User: What is the target, and where does the binder sit on it?

Target sequence: MKLIIESRHRALRAARAAREKQAEDVMLMDVRAHSGVTDFFLLATASSTRQIAAIAEWVEHELRQCGGRVLHIEGLTEPKPAKRRTISLASRALAWPGGDGLSWVLMDCGDLVVHVFNPPAREFYQLEHLWADAPRIPVE

Starting binder sequence: MSAEERRLGLELLRNFADAYAYARFVLEEGGEEEDEEIEEILRELIEELEEEEREASPRARKSYENMLKKLRELLEAVERRIRRR

Backbone model:
Amino acid sequence: MKLIIESRHRALRAARAAREKQAEDVMLMDVRAHSGVTDFFLLATASSTRQIAAIAEWVEHELRQCGGRVLHIEGLTEPKPAKRRTISLASRALAWPGGDGLSWVLMDCGDLVVHVFNPPAREFYQLEHLWADAPRIPVE
Amino acid sequence: MSAEERRLGLELLRNFADAYAYARFVLEEGGEEEDEEIEEILRELIEELEEEEREASPRARKSYENMLKKLRELLEAVERRIRRR
């Protein structure tokens, strides 16, 4: 059974791992009151697919050292086949002109979800503003 | 929370973020050609989220309420633009 204090420490460790791999605009958010699927969001910006991969690899390494792990990663490839009709319509939205210029990788770590964007995607989605009321945890 | 419920919640989060960003872009930058498409997308996503909210755990329900509020505001904006044409 995980304690929230331990979950926060793992989230901070993941955030520092992202910064060690030169991620920009690293932000850790406490979303327990705002999201039903996880406790924390970590947002980071990376300039290349190679850097995104390096961040993902290092975050997984650091999480494994403190009892965590990455359960699933999405967003590294072309849009996936639709599983529902509404997903099919959302897939059309994902086929946005310039779609190969937008990159959003999601790492499901259970009590933490990591979002890594390239710069155009960070600006397009503005994910942190969707939960602007969520407390931010200093990463330092 | 079950792994299945968490994965559905993350899928809906991505769908929400995609639809919200696209609708905002269309309202700010796009032409009127996309308005009916965005209206359709928003209506369908709202219906799906309302269904999931009714069956959600109390913790998850708050997340759906927040997303629904934002989507409904966007839908109203799109509908106003369609009516003004």

Reply: The target is ribosomal silencing factor RsfS from an unclassified Candidatus Omnitrophota bacterium. The site combines a hydrophobic patch around target Trp104, Phe124, Leu130 and Trp131, the acidic Glu74 and Asp108, and a loop from His34 to Val37. The 85-residue minibinder starts out covering it with its first and third helices. All structures and binding effects described here come from computation, not from experiments.

User: Does binding survive L8E and L13M in the binder intact?

Reply: Yes, it is predicted to stay about the same. Position 8 makes no lasting contact as leucine or glutamate. Also in helix 1, Leu13 rests against target Phe41 and Trp131, while methionine reaches Trp104, His115 and Trp131. One hydrophobic side chain seems to stand in for another. The starting design remains the parent, the best so far, on which substitutions are made.

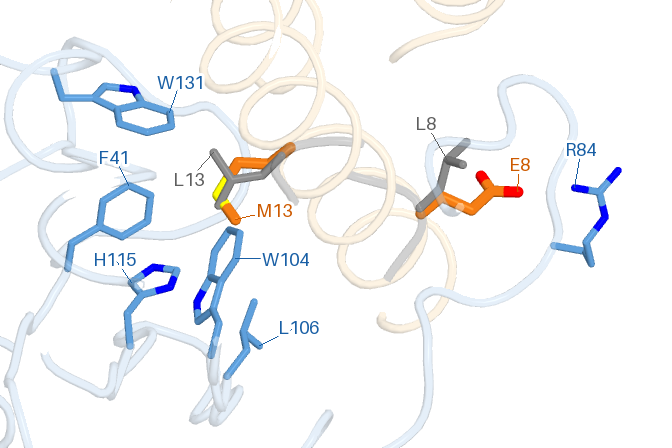
L13M and L8E with target Phe41, Trp104, His115 and Trp131, showing old side chains in gray, new ones in orange and target residues in blue. Here and below, any dashes link polar atoms that lie close in one sampled model; a bond that most other predictions lack is treated as absent in the text.

User: In short, what is the expected effect of E11G, N15A, F25K and R80E?

Reply: Essentially none is expected, so the parent stays. Of these binder residues, only Phe25 touches the target, at Trp96 and Phe124. Lysine retains the Phe124 contact, perhaps through its hydrocarbon stem, which suggests that a ring is dispensable here.

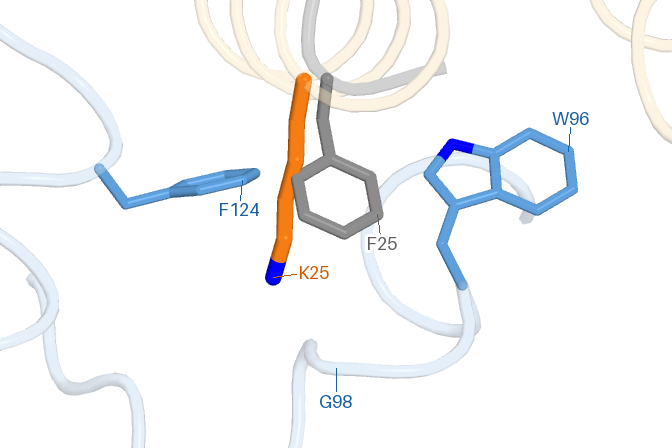
F25K with target Trp96 and Phe124.

User: Does the design with L13Q and R14M bind less well than the parent?

Reply: No, it is predicted to bind better. Gln13 gives up leucine's contact with target Phe41, stays against Trp131, and hydrogen bonds to Ser35 and its backbone. Arg14 has a salt bridge to target Glu74 and a hydrogen bond to the Trp104 backbone. Methionine loses both, but keeps the packing on Trp104 and Leu106 and adds Leu76.

Glutamine may suit the polar loop and methionine the hydrophobic strands, though their contributions cannot be separated. This design becomes the parent.

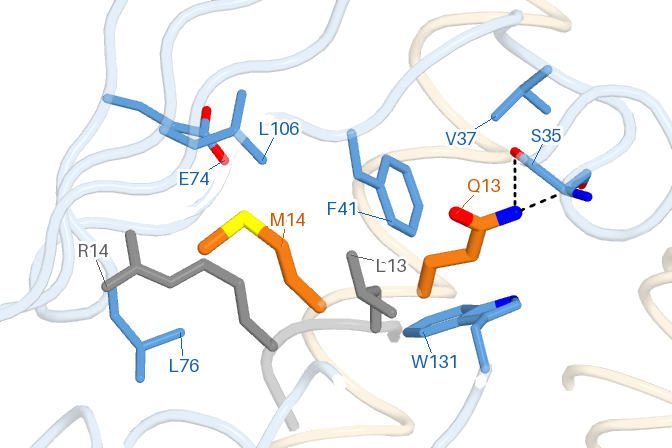
R14M and L13Q with target Ser35, Glu74, Leu76, Leu106 and Trp131.

User: Does binding hold up under E44K and S63D?

Reply: No, predicted binding weakens, and neither is kept. Position 44 in helix 2 has no steady contact either way. In helix 3, Ser63 bonds to the backbone of target Ser35, whereas aspartate bonds to Ser35 itself and the Gly36 backbone. Meanwhile, binder Gln13 loses its backbone bond and binder Phe16 leaves target Trp131. Those losses or the charge reversal at 44 could be responsible.

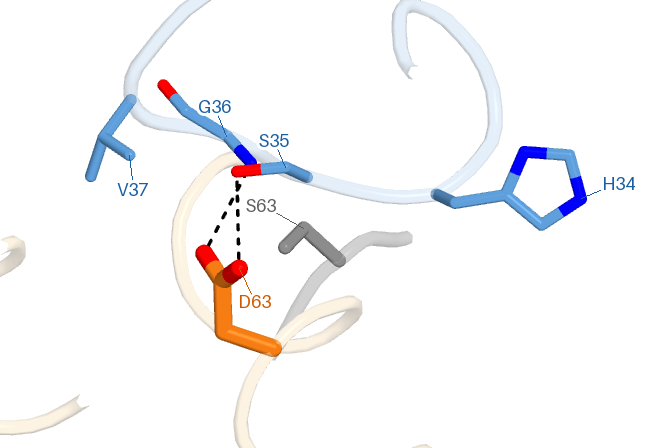
S63D with the target loop from His34 to Val37.

User: What should I expect from F16S and F25Y?

Reply: They are expected to diminish binding, so the parent stands. Binder Phe16 lies against target Leu130 and Trp131, and the small, polar serine holds neither. Tyr25 meets target Trp96 and Pro97 instead of Phe124, and the binder adopts a different pose. Lost hydrophobic cover is a plausible cause.

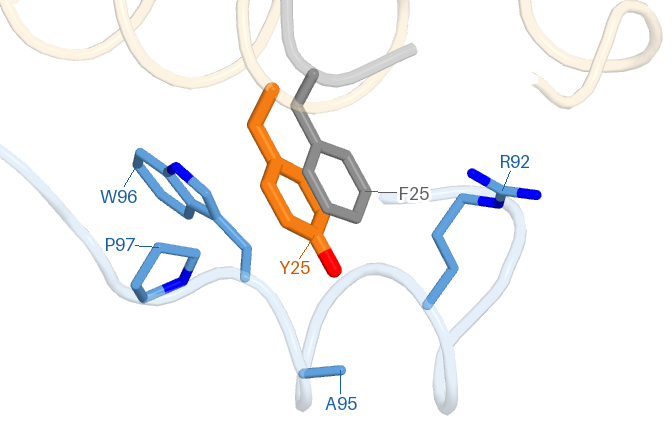
F25Y with target Trp96 and Pro97, the old binder overlaid on the new pose.

User: Is the design with L10Y and Y20W a weaker binder than the parent?

Reply: Yes, far weaker in the prediction, and it is dropped. Leu10 fits among target Val37, Asp108 and Val113, while tyrosine touches Leu106 and Asp108 and loses both valines. Trp20 keeps tyrosine's contact with target Leu130 and adds His129. Binder Gln13 also loses its hold on target Trp131 and the Ser35 backbone, so the larger rings may disturb how helix 1 sits.

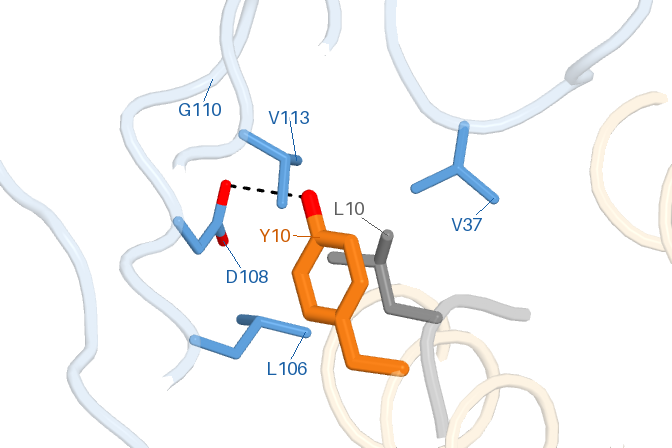
L10Y with target Val37, Leu106, Asp108 and Val113.

User: Does binding come through M1I and A21L intact?

Reply: No, it is predicted to weaken sharply, and both are discarded. In the parent, Met1 only grazes target Gly36 and Val37, while Ala21 sits against target Phe124 and Tyr125. The new design cannot be placed reliably, so its contacts are unknown. Leucine may be too large where helix 1 approaches those rings.

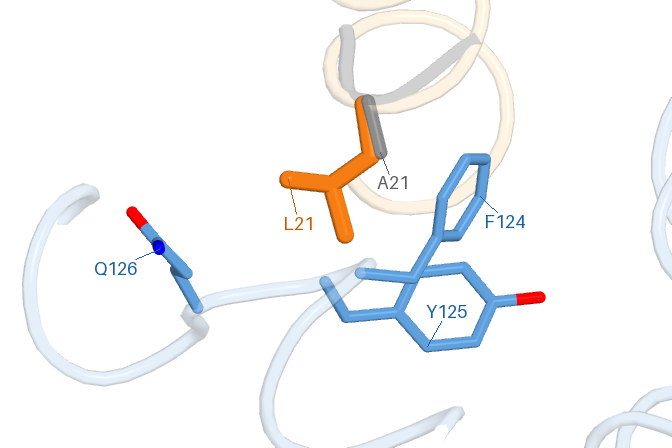
A21L overlaid on the parent's pose, with target Phe124, Tyr125 and Gln126.

User: Briefly, what is the expected effect of E11W and Q13N?

Reply: A large loss of binding is expected, so the parent stays. Its Glu11 forms a salt bridge with target Lys80, and its Gln13 spans target Ser35 and Trp131. Tryptophan removes the charge and asparagine shortens the reach, but without a trustworthy pose either explanation is tentative.

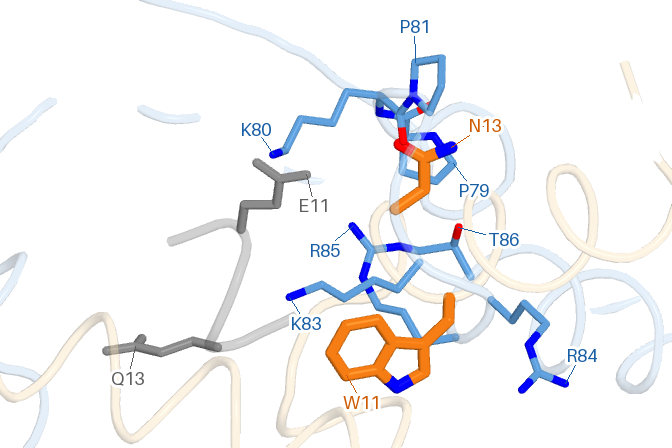
Q13N and E11W overlaid on the parent's pose, with target Pro79, Lys80 and Pro81.

User: Does the design with R7H, G9E, R24M and E40D bind less well?

Reply: Yes, its computed binding is weaker, and it is set aside. Arg7 hydrogen bonds to target His72 and pairs with Glu74, whereas the shorter histidine merely brushes Glu74. Met24 loses arginine's bond to the target Phe124 backbone. Gly9 hardly reaches target Val37, while glutamate packs there and bonds to the Gly36 backbone. However, binder Gln13 and Ser63 lose their bonds to the target Ser35 backbone. Position 40 stays out of contact. The lost polar links may outweigh the gains.

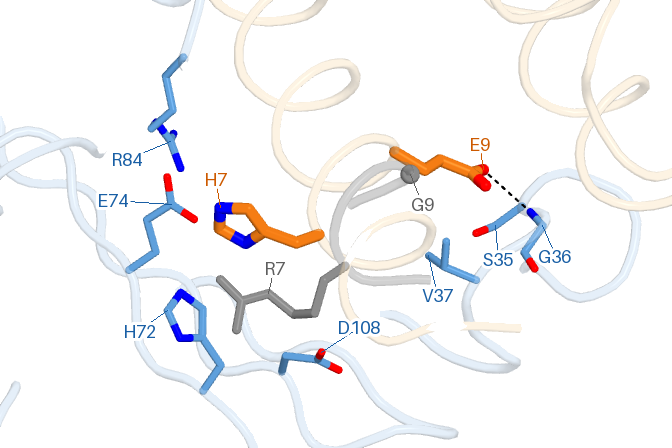
G9E and R7H with target Gly36, Val37, His72 and Glu74.

User: Does binding withstand R6N, E11I, A17S and R59Q?

Reply: No, predicted binding falls steeply, with no dependable pose, and none is kept. The parent's Arg6, Glu11 and Arg59 form salt bridges with target Asp108, Lys80 and Asp39, respectively, which neutral replacements cannot do. Serine also adds a hydroxyl where binder Ala17 meets target Trp104. Any of these could contribute.

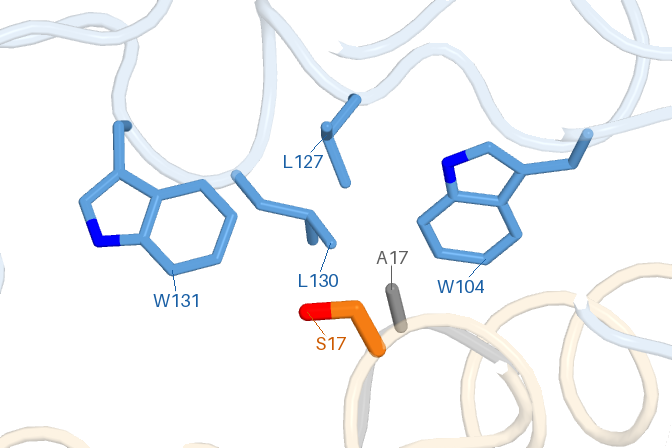
A17S overlaid on the parent's pose, with target Trp104, Leu127, Leu130 and Trp131.

User: What are M1H and D18S expected to do to binding?

Reply: Little or no effect is expected, and the parent is unchanged. His1 loses methionine's faint touch on target Gly36 and Val37. Asp18 contacts target Leu89 and hydrogen bonds to Tyr125, while serine only skims Pro79 and Tyr125. That hydrogen bond appears dispensable in this parent.

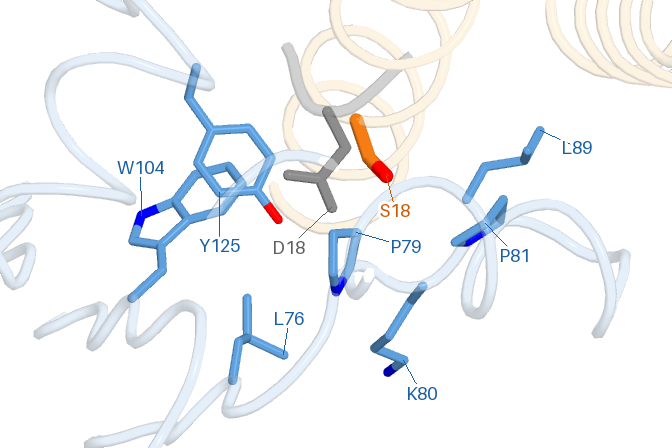
D18S with target Pro79, Leu89 and Tyr125.

User: Does the design with E11D and E40L bind more weakly than the parent?

Reply: Yes, it is modelled to bind far more weakly, so both are left behind. Glu11 pairs with target Lys80, whereas the shorter aspartate bonds to Thr86 in a different pose. Position 40 has no stable contact in either form. The contacts alone do not explain so large a drop.

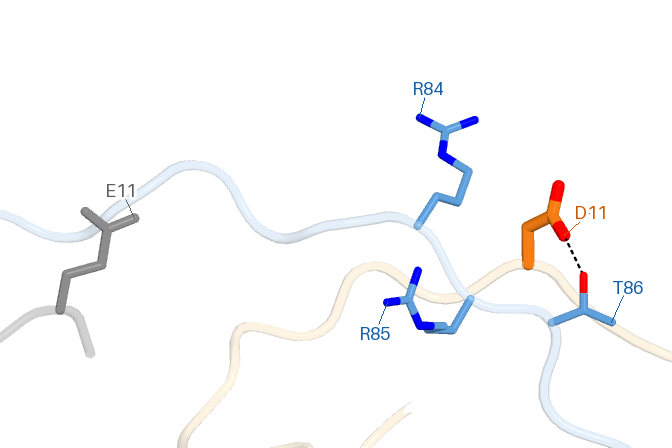
E11D with target Arg84, Arg85 and Thr86, the old binder overlaid on the new pose.

User: Does binding survive A17K, A21I, E44D and R59E?

Reply: No, it is predicted to be much weaker, and the parent stands. No reliable pose emerges. In the parent, Ala17 faces target Trp104 and Ala21 faces target Phe124 and Tyr125, so the substitutions may bury a charge and crowd the rings. Glu59 could also repel target Asp39, arginine's former partner. The parent's Glu44 has no steady contact.

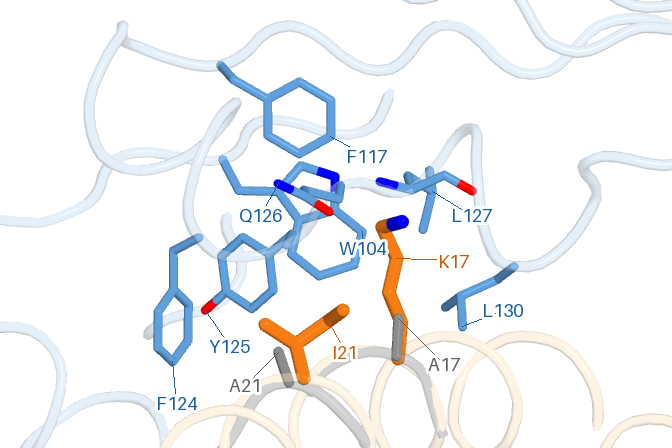
A17K and A21I overlaid on the parent's pose, with target Trp104, Phe124 and Tyr125.

User: What is the expected effect of Y22T, K62I, S63D and N66T?

Reply: They are expected to enhance binding, and all four enter the parent. Tyr22 contacts target Leu89 and Arg92, while threonine meets Ala90 and Trp96 as the pose shifts. Two previously unengaged helix 3 positions join in: Ile62 lies against target His34 and Ser35, and Thr66 bonds to the target His34 backbone and touches Trp131. Asp63 again trades serine's backbone bond for bonds to target Ser35 and Gly36. Binder Lys69 gains a salt bridge to target Asp133, though binder Arg59 loses its own.

A closer fit of helix 3 to the loop may explain the gain. S63D also appears in a design predicted to be weaker, so it cannot be credited alone.

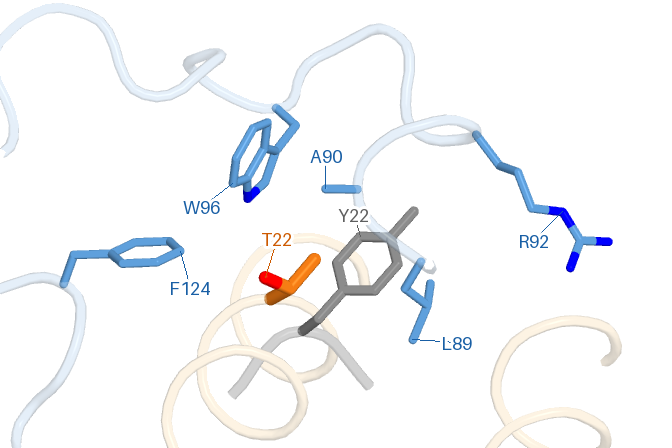
Y22T with target Leu89, Ala90, Arg92 and Trp96.

User: Does the design with E11I, D18R, A21K and L45I bind less well than this parent?

Reply: Yes, less well by prediction, and it is not carried forward. Ile11 gains contact with target Pro81 and Ala82, and Ile45 with target Leu89, where the old residues have none. Arg18 keeps aspartate's bond to target Tyr125 and adds Ala90. Lys21 keeps alanine's partners, target Phe124 and Tyr125, and adds Leu130. The pose shifts, and a long, charged residue in that hydrophobic spot may cost more than the extra contacts return.

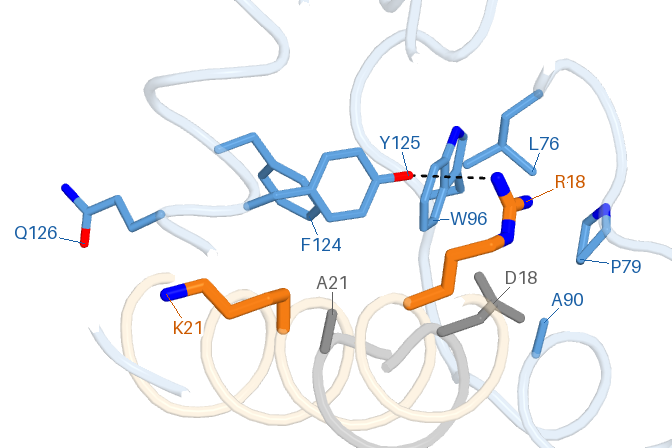
D18R and A21K with target Ala90, Phe124 and Tyr125.

User: Does binding stay intact with E11R and L74I?

Reply: Yes, predicted binding is about level, so the parent stays. Unlike glutamate, Arg11 forms a salt bridge with target Glu74, while binder position 74 remains out of contact. The pose shifts and binder Phe25 leaves target Trp96 and Pro97, so gains and losses may cancel.

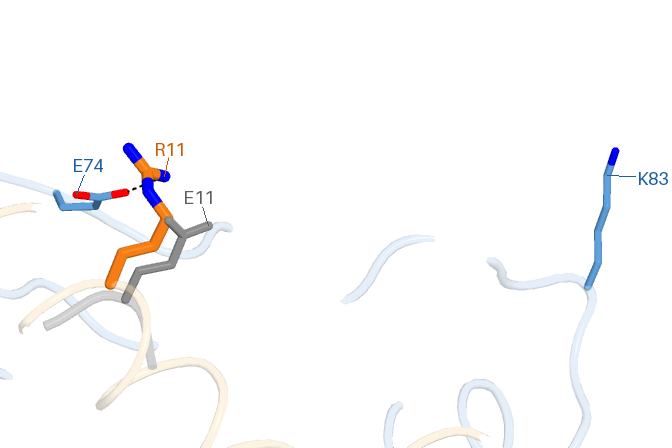
E11R with target Glu74 and Lys83.

User: In brief, what should A17I and E52L do?

Reply: They are expected to make no real difference, and neither is adopted. Ala17 touches only target Trp104, while isoleucine also reaches Tyr125, Leu127, Leu130 and Trp131. Binder position 52 contacts nothing steadily either way. There seems to be room for a larger hydrophobic residue at 17, though binder Met14 loses target Leu76.

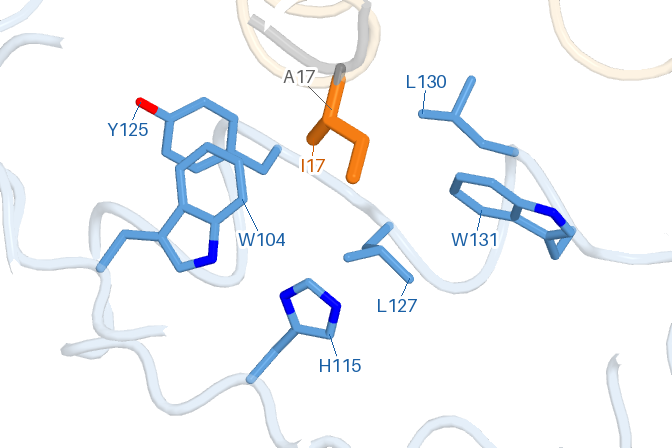
A17I with target Trp104, Tyr125, Leu127, Leu130 and Trp131.

User: Does the design with G9I and R24F bind less well than the parent?

Reply: No, it is predicted to bind better and becomes the parent. Ile9 turns glycine's glancing touch on target Val37 into hydrophobic packing. Arg24 only grazes target Gln126, and phenylalanine has no lasting contact. As the pose shifts, binder Arg7 gains a bond to target His72 and binder Leu12 meets target Leu89, while binder Gln13 loses its bond to target Ser35. Ile9 offers the more direct explanation, and replacing glycine may steady the helix, but neither substitution is tested alone.

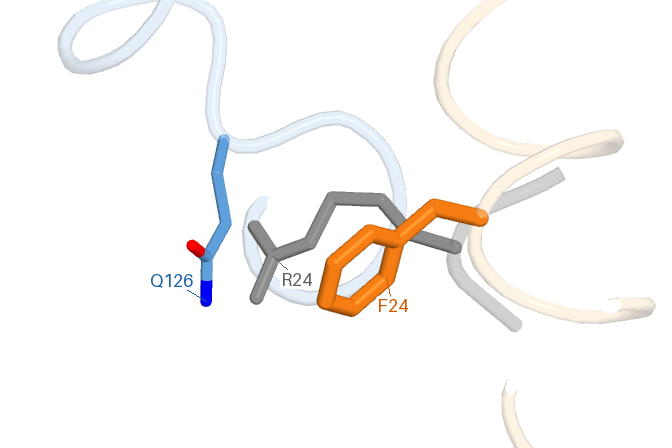
R24F with target Gln126.

User: Does binding survive A21D, E48K, D63N and K69R intact?

Reply: No, it is predicted to weaken greatly, with no credible pose, and none is kept. Aspartate would put a charge where binder Ala21 meets target Phe124 and Tyr125, a likely penalty. The others alter the parent's contacts too: Glu48 with target Leu89, Asp63 with target Ser35 and Gly36, and Lys69 with target Asp133. The cause remains uncertain.

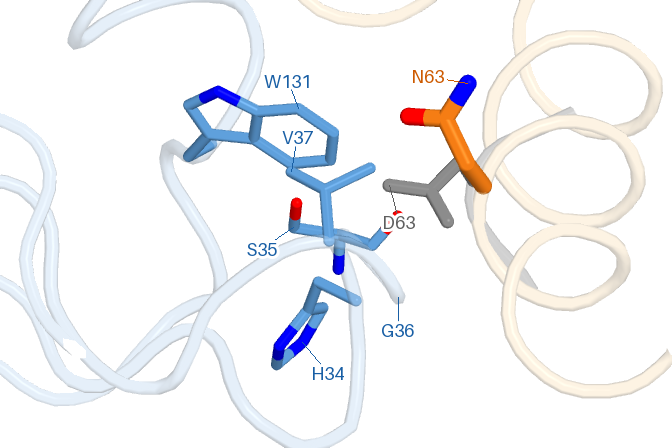
D63N with target His34, Ser35, Gly36 and Trp131.

User: Which design is best overall?

Reply: The one carrying G9I, L13Q, R14M, Y22T, R24F, K62I, S63D and N66T. It is predicted to bind far better than the start, and its interface is modelled with confidence.

Final sequence: MSAEERRLILELQMNFADAYATAFFVLEEGGEEEDEEIEEILRELIEELEEEEREASPRARIDYETMLKKLRELLEAVERRIRRR

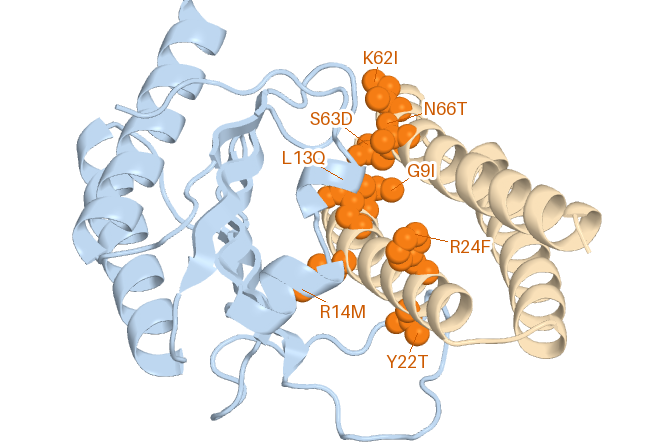
The whole final complex, with the target pale blue, the binder pale orange and side chains that differ from the start as orange spheres.

User: What does this target want from a binder?

Reply: The predictions favor a largely hydrophobic face on helix 1: Ile9 and Leu10 on target Val37, Met14 among target Leu76, Trp104 and Leu106, and aromatic Phe16 and Tyr20 over target Leu130. Gln13 lies against target Trp131, while Arg6 and Arg7 supply polar links to target Asp108 and His72.

On helix 3, they favor hydrophobic Ile62 and the short hydrogen-bonding residues Asp63 and Thr66 along target His34 to Gly36, with positive Lys69 beside target Asp133.

Binder position 17 accepts alanine or isoleucine, but position 21 seems best left as alanine, since every design with a larger or charged residue there is predicted to bind worse. The predictions also argue against enlarging positions 10 and 20 together, removing the ring at 16, or stripping the arginines at 6, 7 and 59. Because these substitutions come in groups, each preference is an inference.